# Designing a minibinder against an HTH hxlR-type protein

The target is an HTH hxlR-type domain-containing protein from Bacillales.

Target sequence: MEFMPRCPQFEKGVELLSKRWSALIIHQLLQGPQRFINIDQALPNLSHKVLSERLRELEHEGLVRRDVYPESPVRIEYSLTDKGIAMTPVLEELFKWSVHWLPESDGDCPEHHTKHEEDHGDCPQ

Starting binder: SESKAEKRERKKEVKLKFADYYYKAMYDINLLKKRKKRGVSTEAEDKKLEELMAELKKRTKEYKAALN

Structure prediction before any mutation:
């Protein structure tokens, strides 16, 4: 039986994508440079603390850059690096796979998505 | 009239068709924007960027309408 040898780089990529919100933040930044408040508003269940932490981690991994413009008030923008932009085909395939195989709502319960602020998939299947 | 199952399958097809366009467009747009910001883009590349952004706006609007 033949199998793929272990690949540490692939495992690191899986770890990156397994952190909550990382892929969604990268996906949001495909639209171009954004301020913290724009990203926060686009991902409404993401706390400021978690968003700040994830952006710092993505910056450290070289996927996101933080630019500070000395204006009054100061303007801080987050954008994708070349490495971050290179995630685009990964996100495309994830989107397509998800649309093919996963339910449209987390709960997969009929007609109740408008009755809860968030349905985190606690409906029985 | 369209059943719930037929609507779900139609929406799936709409999403997949748009995804085939969207991510390739965003990749090109991001690269061209970066070249323009660095001052290394050509006049043809700047025109291409303008055209891609206009097309993205049009097709995103059509996509949202198709999802209801």
């Amino acid at each position: 039986m033949e199998f793929m040898p272990r690949c540490p780089q692939f495992e690191k990529g899986v770890e990156l994508l397994s952190k909550r919100w990382s892929a969604l933040i990268i996906h949001q930044l495909l639209q171009g440079p954004q301020r913290f408040i724009n990203i926060d508003q686009a991902l409404p269940n993401l706390s400021h603390k978690v968003l700040s932490e994830r952006l710092r981690e993505l910056e450290h991994e070289g996927l996101v850059r933080r630019d500070v413009y000395p204006e009054s008030p100061v303007r801080i923008e987050y954008s994708l690096t070349d490495k971050g932009i290179a995630m685009t085909p990964v996100l495309e395939e994830l989107f397509k796979w998800s649309v093919h195989w996963l339910p449209e709502s987390d709960g997969d319960c009929p007609e109740h998505h408008t009755k809860h602020e968030e349905d985190h998939g606690d409906c029985p299947q | 009239s369209e059943s719930k199952a037929e609507k779900r399958e139609r929406k799936k097809e709409v999403k997949l068709k748009f995804a085939d366009y969207y991510y390739k467009a965003m990749y090109d747009i991001n690269l061209l924007k970066k070249r323009k910001k660095r001052g290394v883009s050509t006049e043809a590349e700047d025109k291409k960027l303008e055209e891609l952004m206009a097309e993205l706006k049009k097709r995103t609007k059509e996509y949202k309408a198709a999802l209801n």

All structures and binding outcomes here are computed predictions, not measurements.

## 1. A19L

Problem: What happens when A19, in the binder's first helix, becomes leucine?

Solution: Predicted affinity is far lower, so the starting design stays. Alanine rests against the target's F95, whereas the leucine variant cannot be placed reliably on the target. The larger side chain probably lacks room.

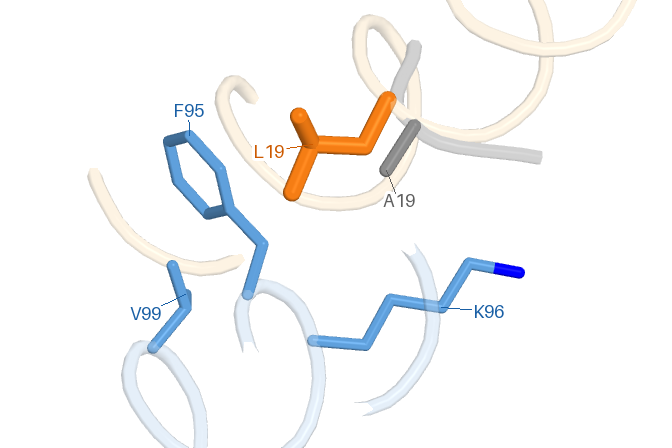
A19L, with the old side chain in gray, the new one in orange and target residues F95, K96 and V99 in blue. Dashes in these pictures mark polar contacts in a single prediction; the text counts only contacts that most of the models share.

## 2. K11R

Problem: How does arginine compare with lysine at position 11, earlier in the same helix?

Solution: Predicted affinity increases, and K11R is carried forward. Lysine has no lasting partner, but arginine forms a salt bridge with E104 in a target loop, plausibly thanks to its longer reach.

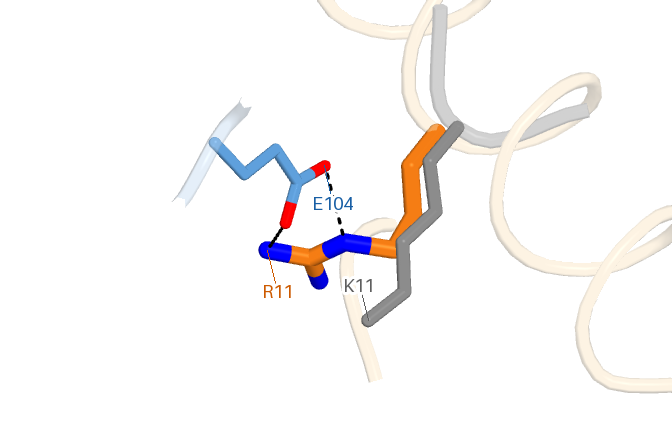
K11R beside the target's E104.

## 3. K33R

Problem: What does the same replacement do at binder position 33?

Solution: The variant ranks far better and becomes the best design so far. Lysine only grazes the target's Q31 and G32, while arginine donates a hydrogen bond to the backbone of Q31, which may anchor this part of the binder helix.

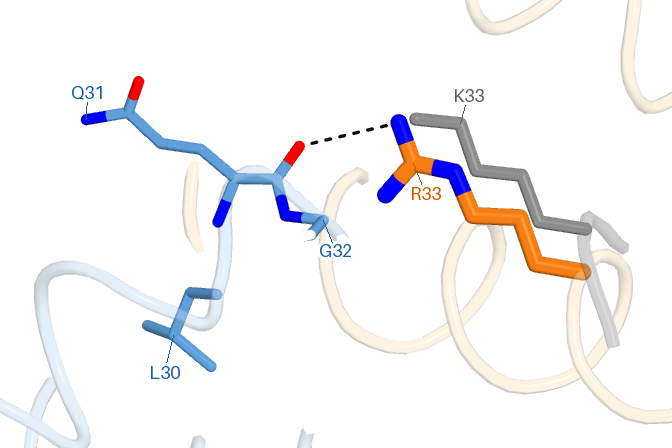
K33R with target residues L30, Q31 and G32.

## 4. K37R

Problem: And what about arginine one turn further along, in place of K37?

Solution: Predicted affinity decreases, so lysine stays. It makes a salt bridge with the target's D67 and a hydrogen bond with Y69, both on a strand. Arginine loses both, yet remains near the target's positively charged R65.

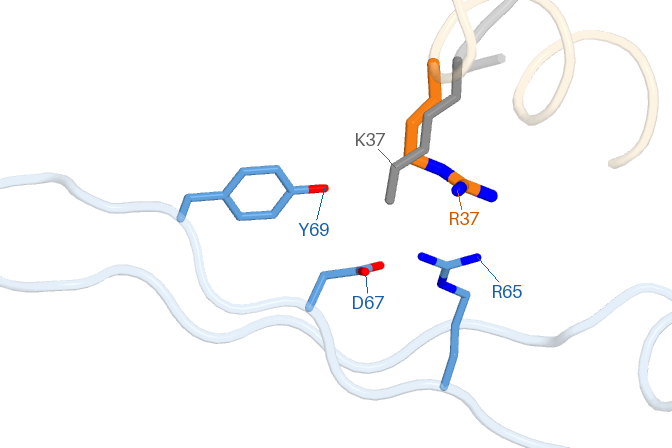
K37R with target residues R65, D67 and Y69.

## 5. L16A

Problem: What follows from shortening the binder's L16 to alanine?

Solution: L16A is predicted to be harmful and is dropped. Leucine lies against K96, V99 and H100 on a target helix. Alanine only brushes K96, so it presumably buries less nonpolar surface.

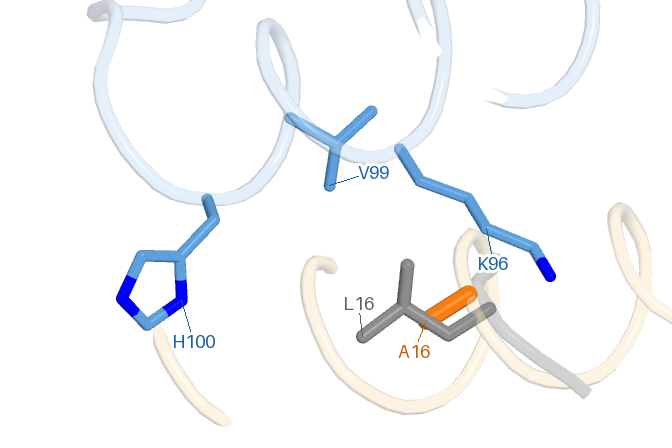
L16A with target residues K96, V99 and H100.

## 6. R38G

Problem: How does the binder fare with glycine in place of R38?

Solution: It ranks about the same, and R38 is retained. Glycine gives up a salt bridge with the target's D82, which suggests that this charge pair contributes little overall.

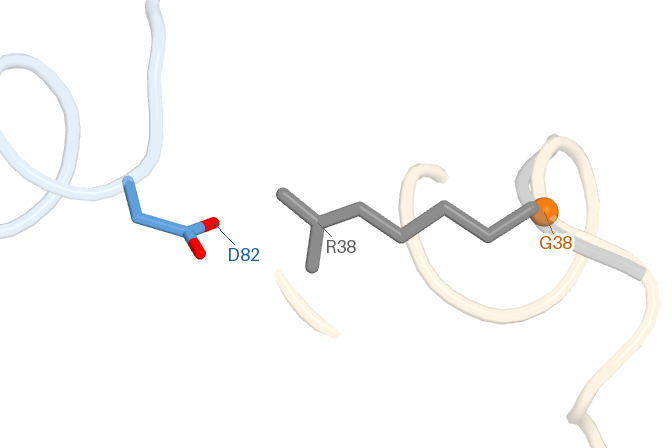
R38G beside the target's D82.

## 7. Y27H

Problem: What is the effect of exchanging the binder's Y27 for histidine?

Solution: Predicted affinity is lower, and tyrosine stays. Its ring covers I85 and T88 on a target helix, while the smaller, more polar histidine reaches only T88. Binder K24 also loses its salt bridge to target E92, and binder K34 its contact with target I85.

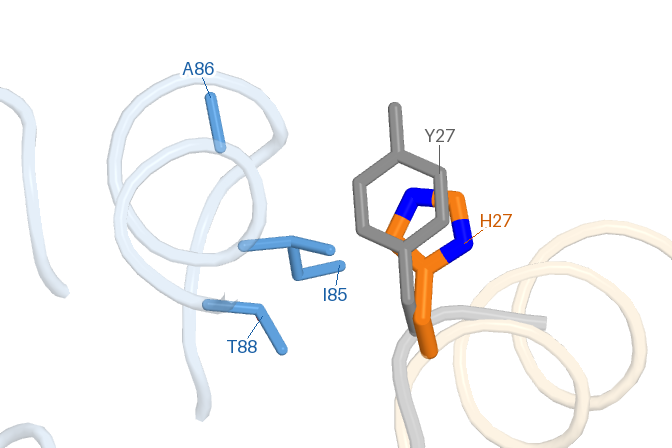
Y27H with target residues I85, A86 and T88.

## 8. Y23F

Problem: What happens when the binder's Y23 becomes phenylalanine?

Solution: The replacement is predicted to be harmless, but is not adopted. Without the hydroxyl, the hydrogen bond to target H27 disappears, as does the contact with target L30. The ring still nestles among the target's H27, T88, L91, E92 and F95. New contacts, from binder Y22 to target Q31 and binder M26 to target L30, may compensate.

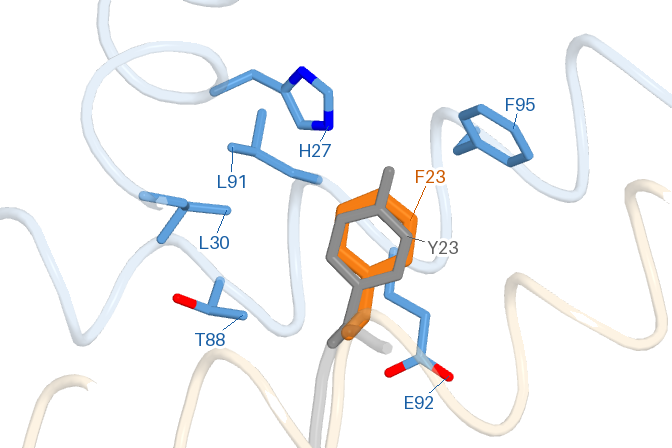
Y23F with target residues H27, L30, T88, L91, E92 and F95.

## 9. A19V

Problem: How does valine compare with the binder's A19?

Solution: It ranks far worse and is set aside. Both side chains touch the target's F95 and K96, so the contacts do not explain the drop. Valine's branched side chain may crowd the closely spaced helices.

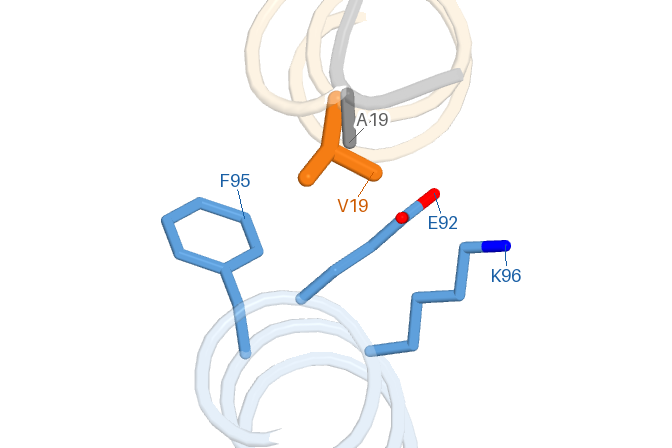
A19V with target residues E92, F95 and K96.

## 10. Y27N

Problem: What does asparagine do in place of the binder's Y27?

Solution: Y27N is computed to be unfavorable and is not kept. The short, polar side chain lets go of the target's I85 and T88, and the bridge from binder K24 to target E92 again breaks. As with histidine, the likely cost is losing a broad ring against this patch.

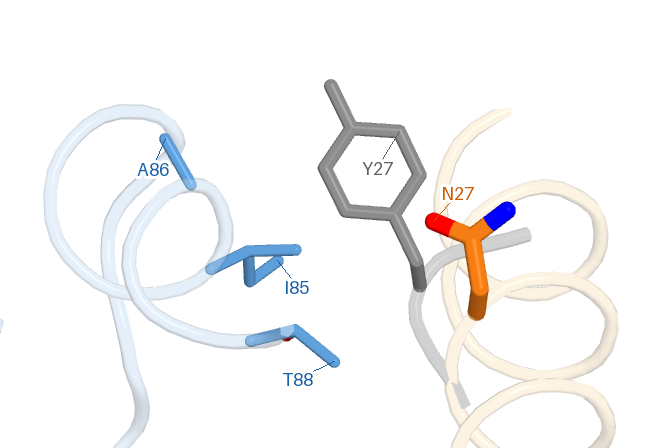
Y27N with target residues I85, A86 and T88.

## 11. N30M

Problem: What if the binder's N30 becomes methionine?

Solution: Predicted affinity decreases sharply, so asparagine stays. Methionine touches the target's L30 and I85, but cannot reproduce asparagine's hydrogen bond to the L30 backbone. Nonpolar contact appears to be a poor substitute for that bond.

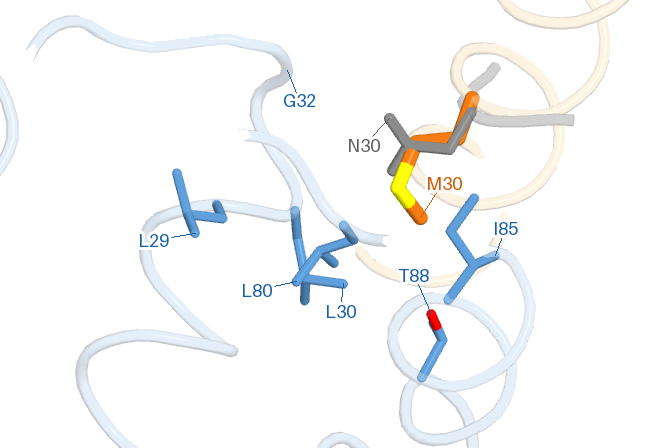
N30M with nearby target residues, including L30, L80 and I85.

## 12. K15I

Problem: How does isoleucine fare in place of the binder's K15?

Solution: The variant ranks worse and is dropped. Isoleucine keeps lysine's contacts with the target's F95 and V99, but not its salt bridge to E104. Nearby, binder R11 also loses target E104, and binder K12 loses target V99, so the branched side chain may unsettle its neighbors.

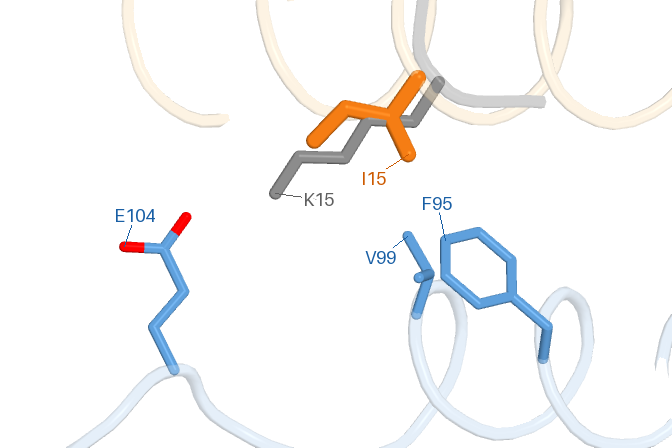
K15I with target residues F95, V99 and E104.

## 13. N30R

Problem: What comes of replacing the binder's N30 with arginine?

Solution: Predicted affinity is far lower, and N30 remains. Arginine gains a salt bridge with target D82 but, like methionine, forfeits the hydrogen bond to the target's L30 backbone. That shared loss is a likely cause, although binder K24 and Y27 also lose contacts here.

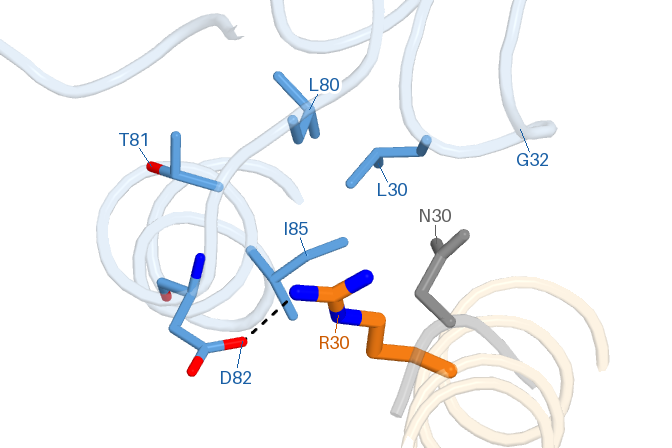
N30R with nearby target residues, including L30, D82 and I85.

## 14. A19K

Problem: What happens with lysine in place of the binder's A19?

Solution: A19K is computed to be highly unfavorable and is discarded. Alanine sits against the target's F95 and K96, while lysine leaves the binding arrangement uncertain. Together with leucine and valine, this points to a tight size limit.

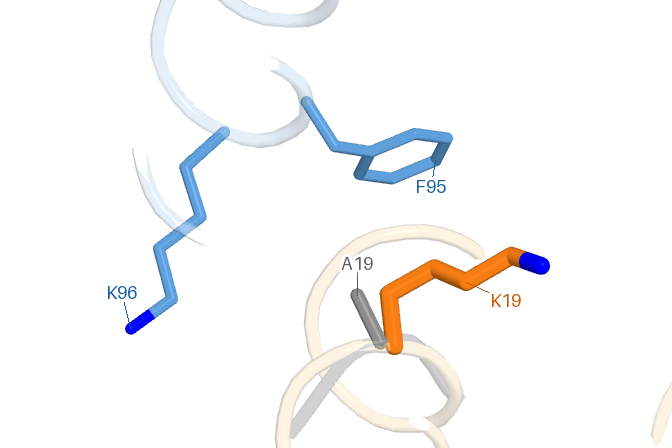
A19K with target residues F95 and K96.

## 15. K15M

Problem: How does methionine compare with the binder's K15?

Solution: Predicted affinity is essentially unchanged, and lysine stays. Methionine keeps the contact with target V99 while losing F95 and the E104 salt bridge. Losing that bridge alone therefore seems unlikely to explain K15I. A flexible, unbranched chain may matter more, and here binder R11 keeps its own bridge.

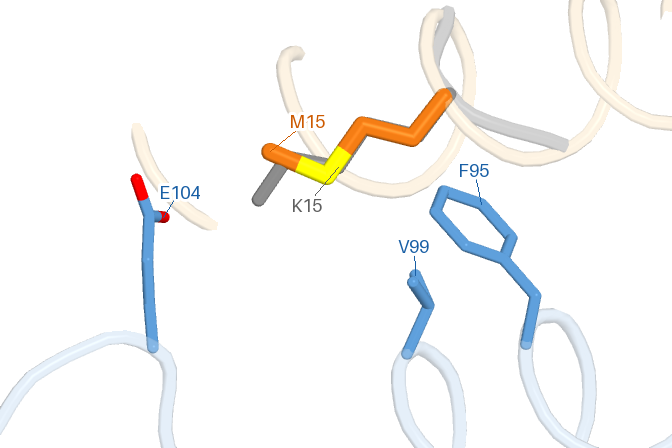
K15M with target residues F95, V99 and E104.

## 16. R33S

Problem: What does serine do in place of the binder's R33?

Solution: The variant ranks far worse, so arginine is retained. Serine appears too short to reach the target, and the hydrogen bond to the target's Q31 backbone vanishes. Binder K37 also loses its salt bridge with target D67.

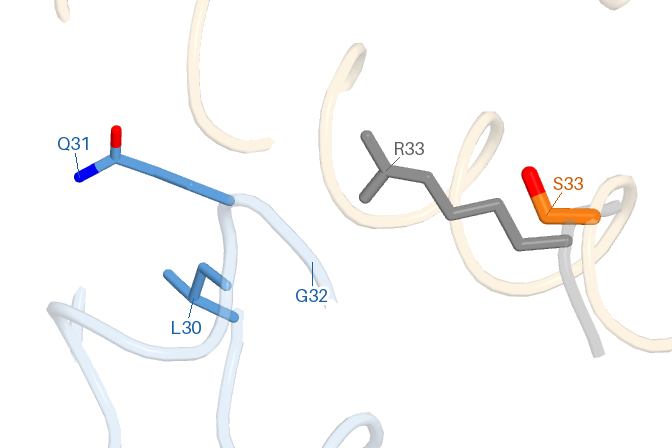
R33S with target residues L30, Q31 and G32.

## 17. K34N

Problem: What is the effect of changing the binder's K34 to asparagine?

Solution: Predicted affinity is higher, making this the best design so far. Asparagine gives up lysine's contacts with the target's T81 and I85, keeps the hydrogen bond to its L80 backbone, and adds hydrogen bonds to its R65 and D82. An amide both donates and accepts, which probably suits these oppositely charged partners. Binder L31 also settles against target D82 and I85, and binder R33 against target P33.

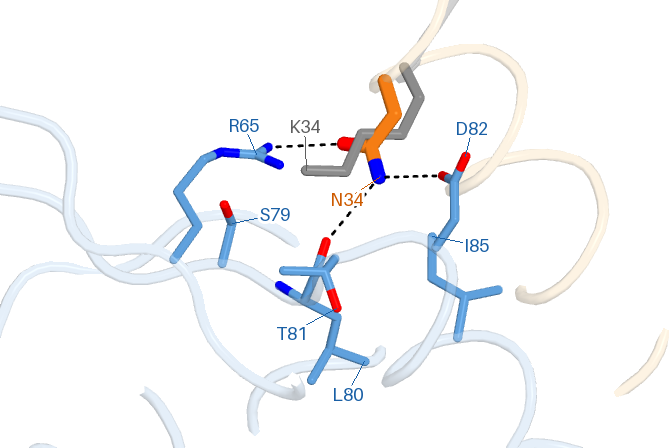
K34N with nearby target residues, including R65, L80 and D82.

## 18. Y23F

Problem: With N34 now in the binder, how does Y23F fare?

Solution: It again ranks about the same, and tyrosine stays. Phenylalanine preserves the ring's packing but loses the hydrogen bond to target H27. Elsewhere, binder Y22 gains a hydrogen bond to target Q31 as binder R33 loses its own. The ring seems to matter more than the hydroxyl.

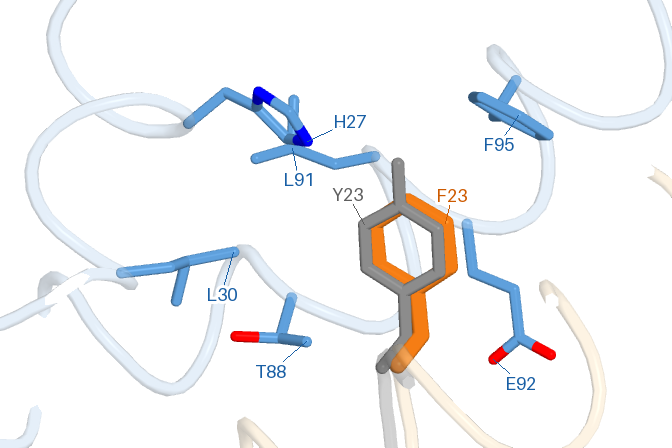
Y23F among target residues H27, L30, T88, L91, E92 and F95.

## The final design

The best design overall is K11R+K33R+K34N. It ranks far better than the start, and its interface is predicted with confidence.

Final binder: SESKAEKRERRKEVKLKFADYYYKAMYDINLLRNRKKRGVSTEAEDKKLEELMAELKKRTKEYKAALN

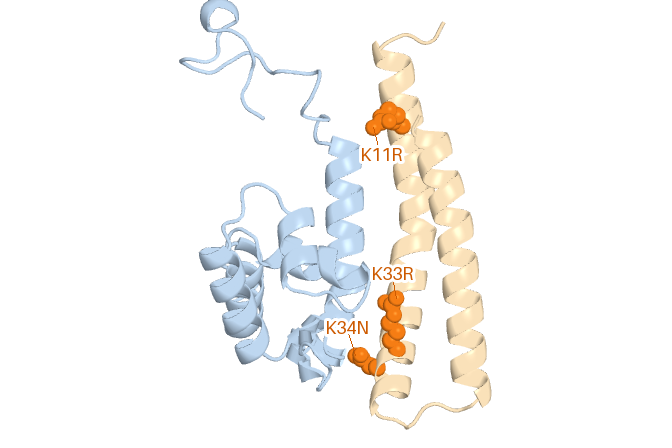
The final complex, with the target in pale blue, the binder in pale orange and the K11R+K33R+K34N side chains as orange spheres.

## What this target wants from a binder

The predictions favor an interface carried by the binder's first helix, with closely fitted side chains facing the target's helices. These are leucine at binder position 16, a small alanine at 19 against target F95, tyrosine or phenylalanine at 23, and tyrosine at 27 over target I85 and T88.

Further along, they favor hydrogen bonds to the target's backbone: from binder N30 to target L30, binder R33 to target Q31, and binder N34 to target L80. Toward the ends of the interface, they prefer arginine at 11 for target E104 and lysine at 37 for target D67 and Y69. Binder position 15 accepts lysine or methionine, and 38 tolerates glycine.

The largest predicted penalties come from enlarging the binder's A19, exchanging its N30 for a long side chain, or shortening its R33 to serine. The predictions also argue against alanine at 16, smaller polar residues at 27, isoleucine at 15 and arginine at 37.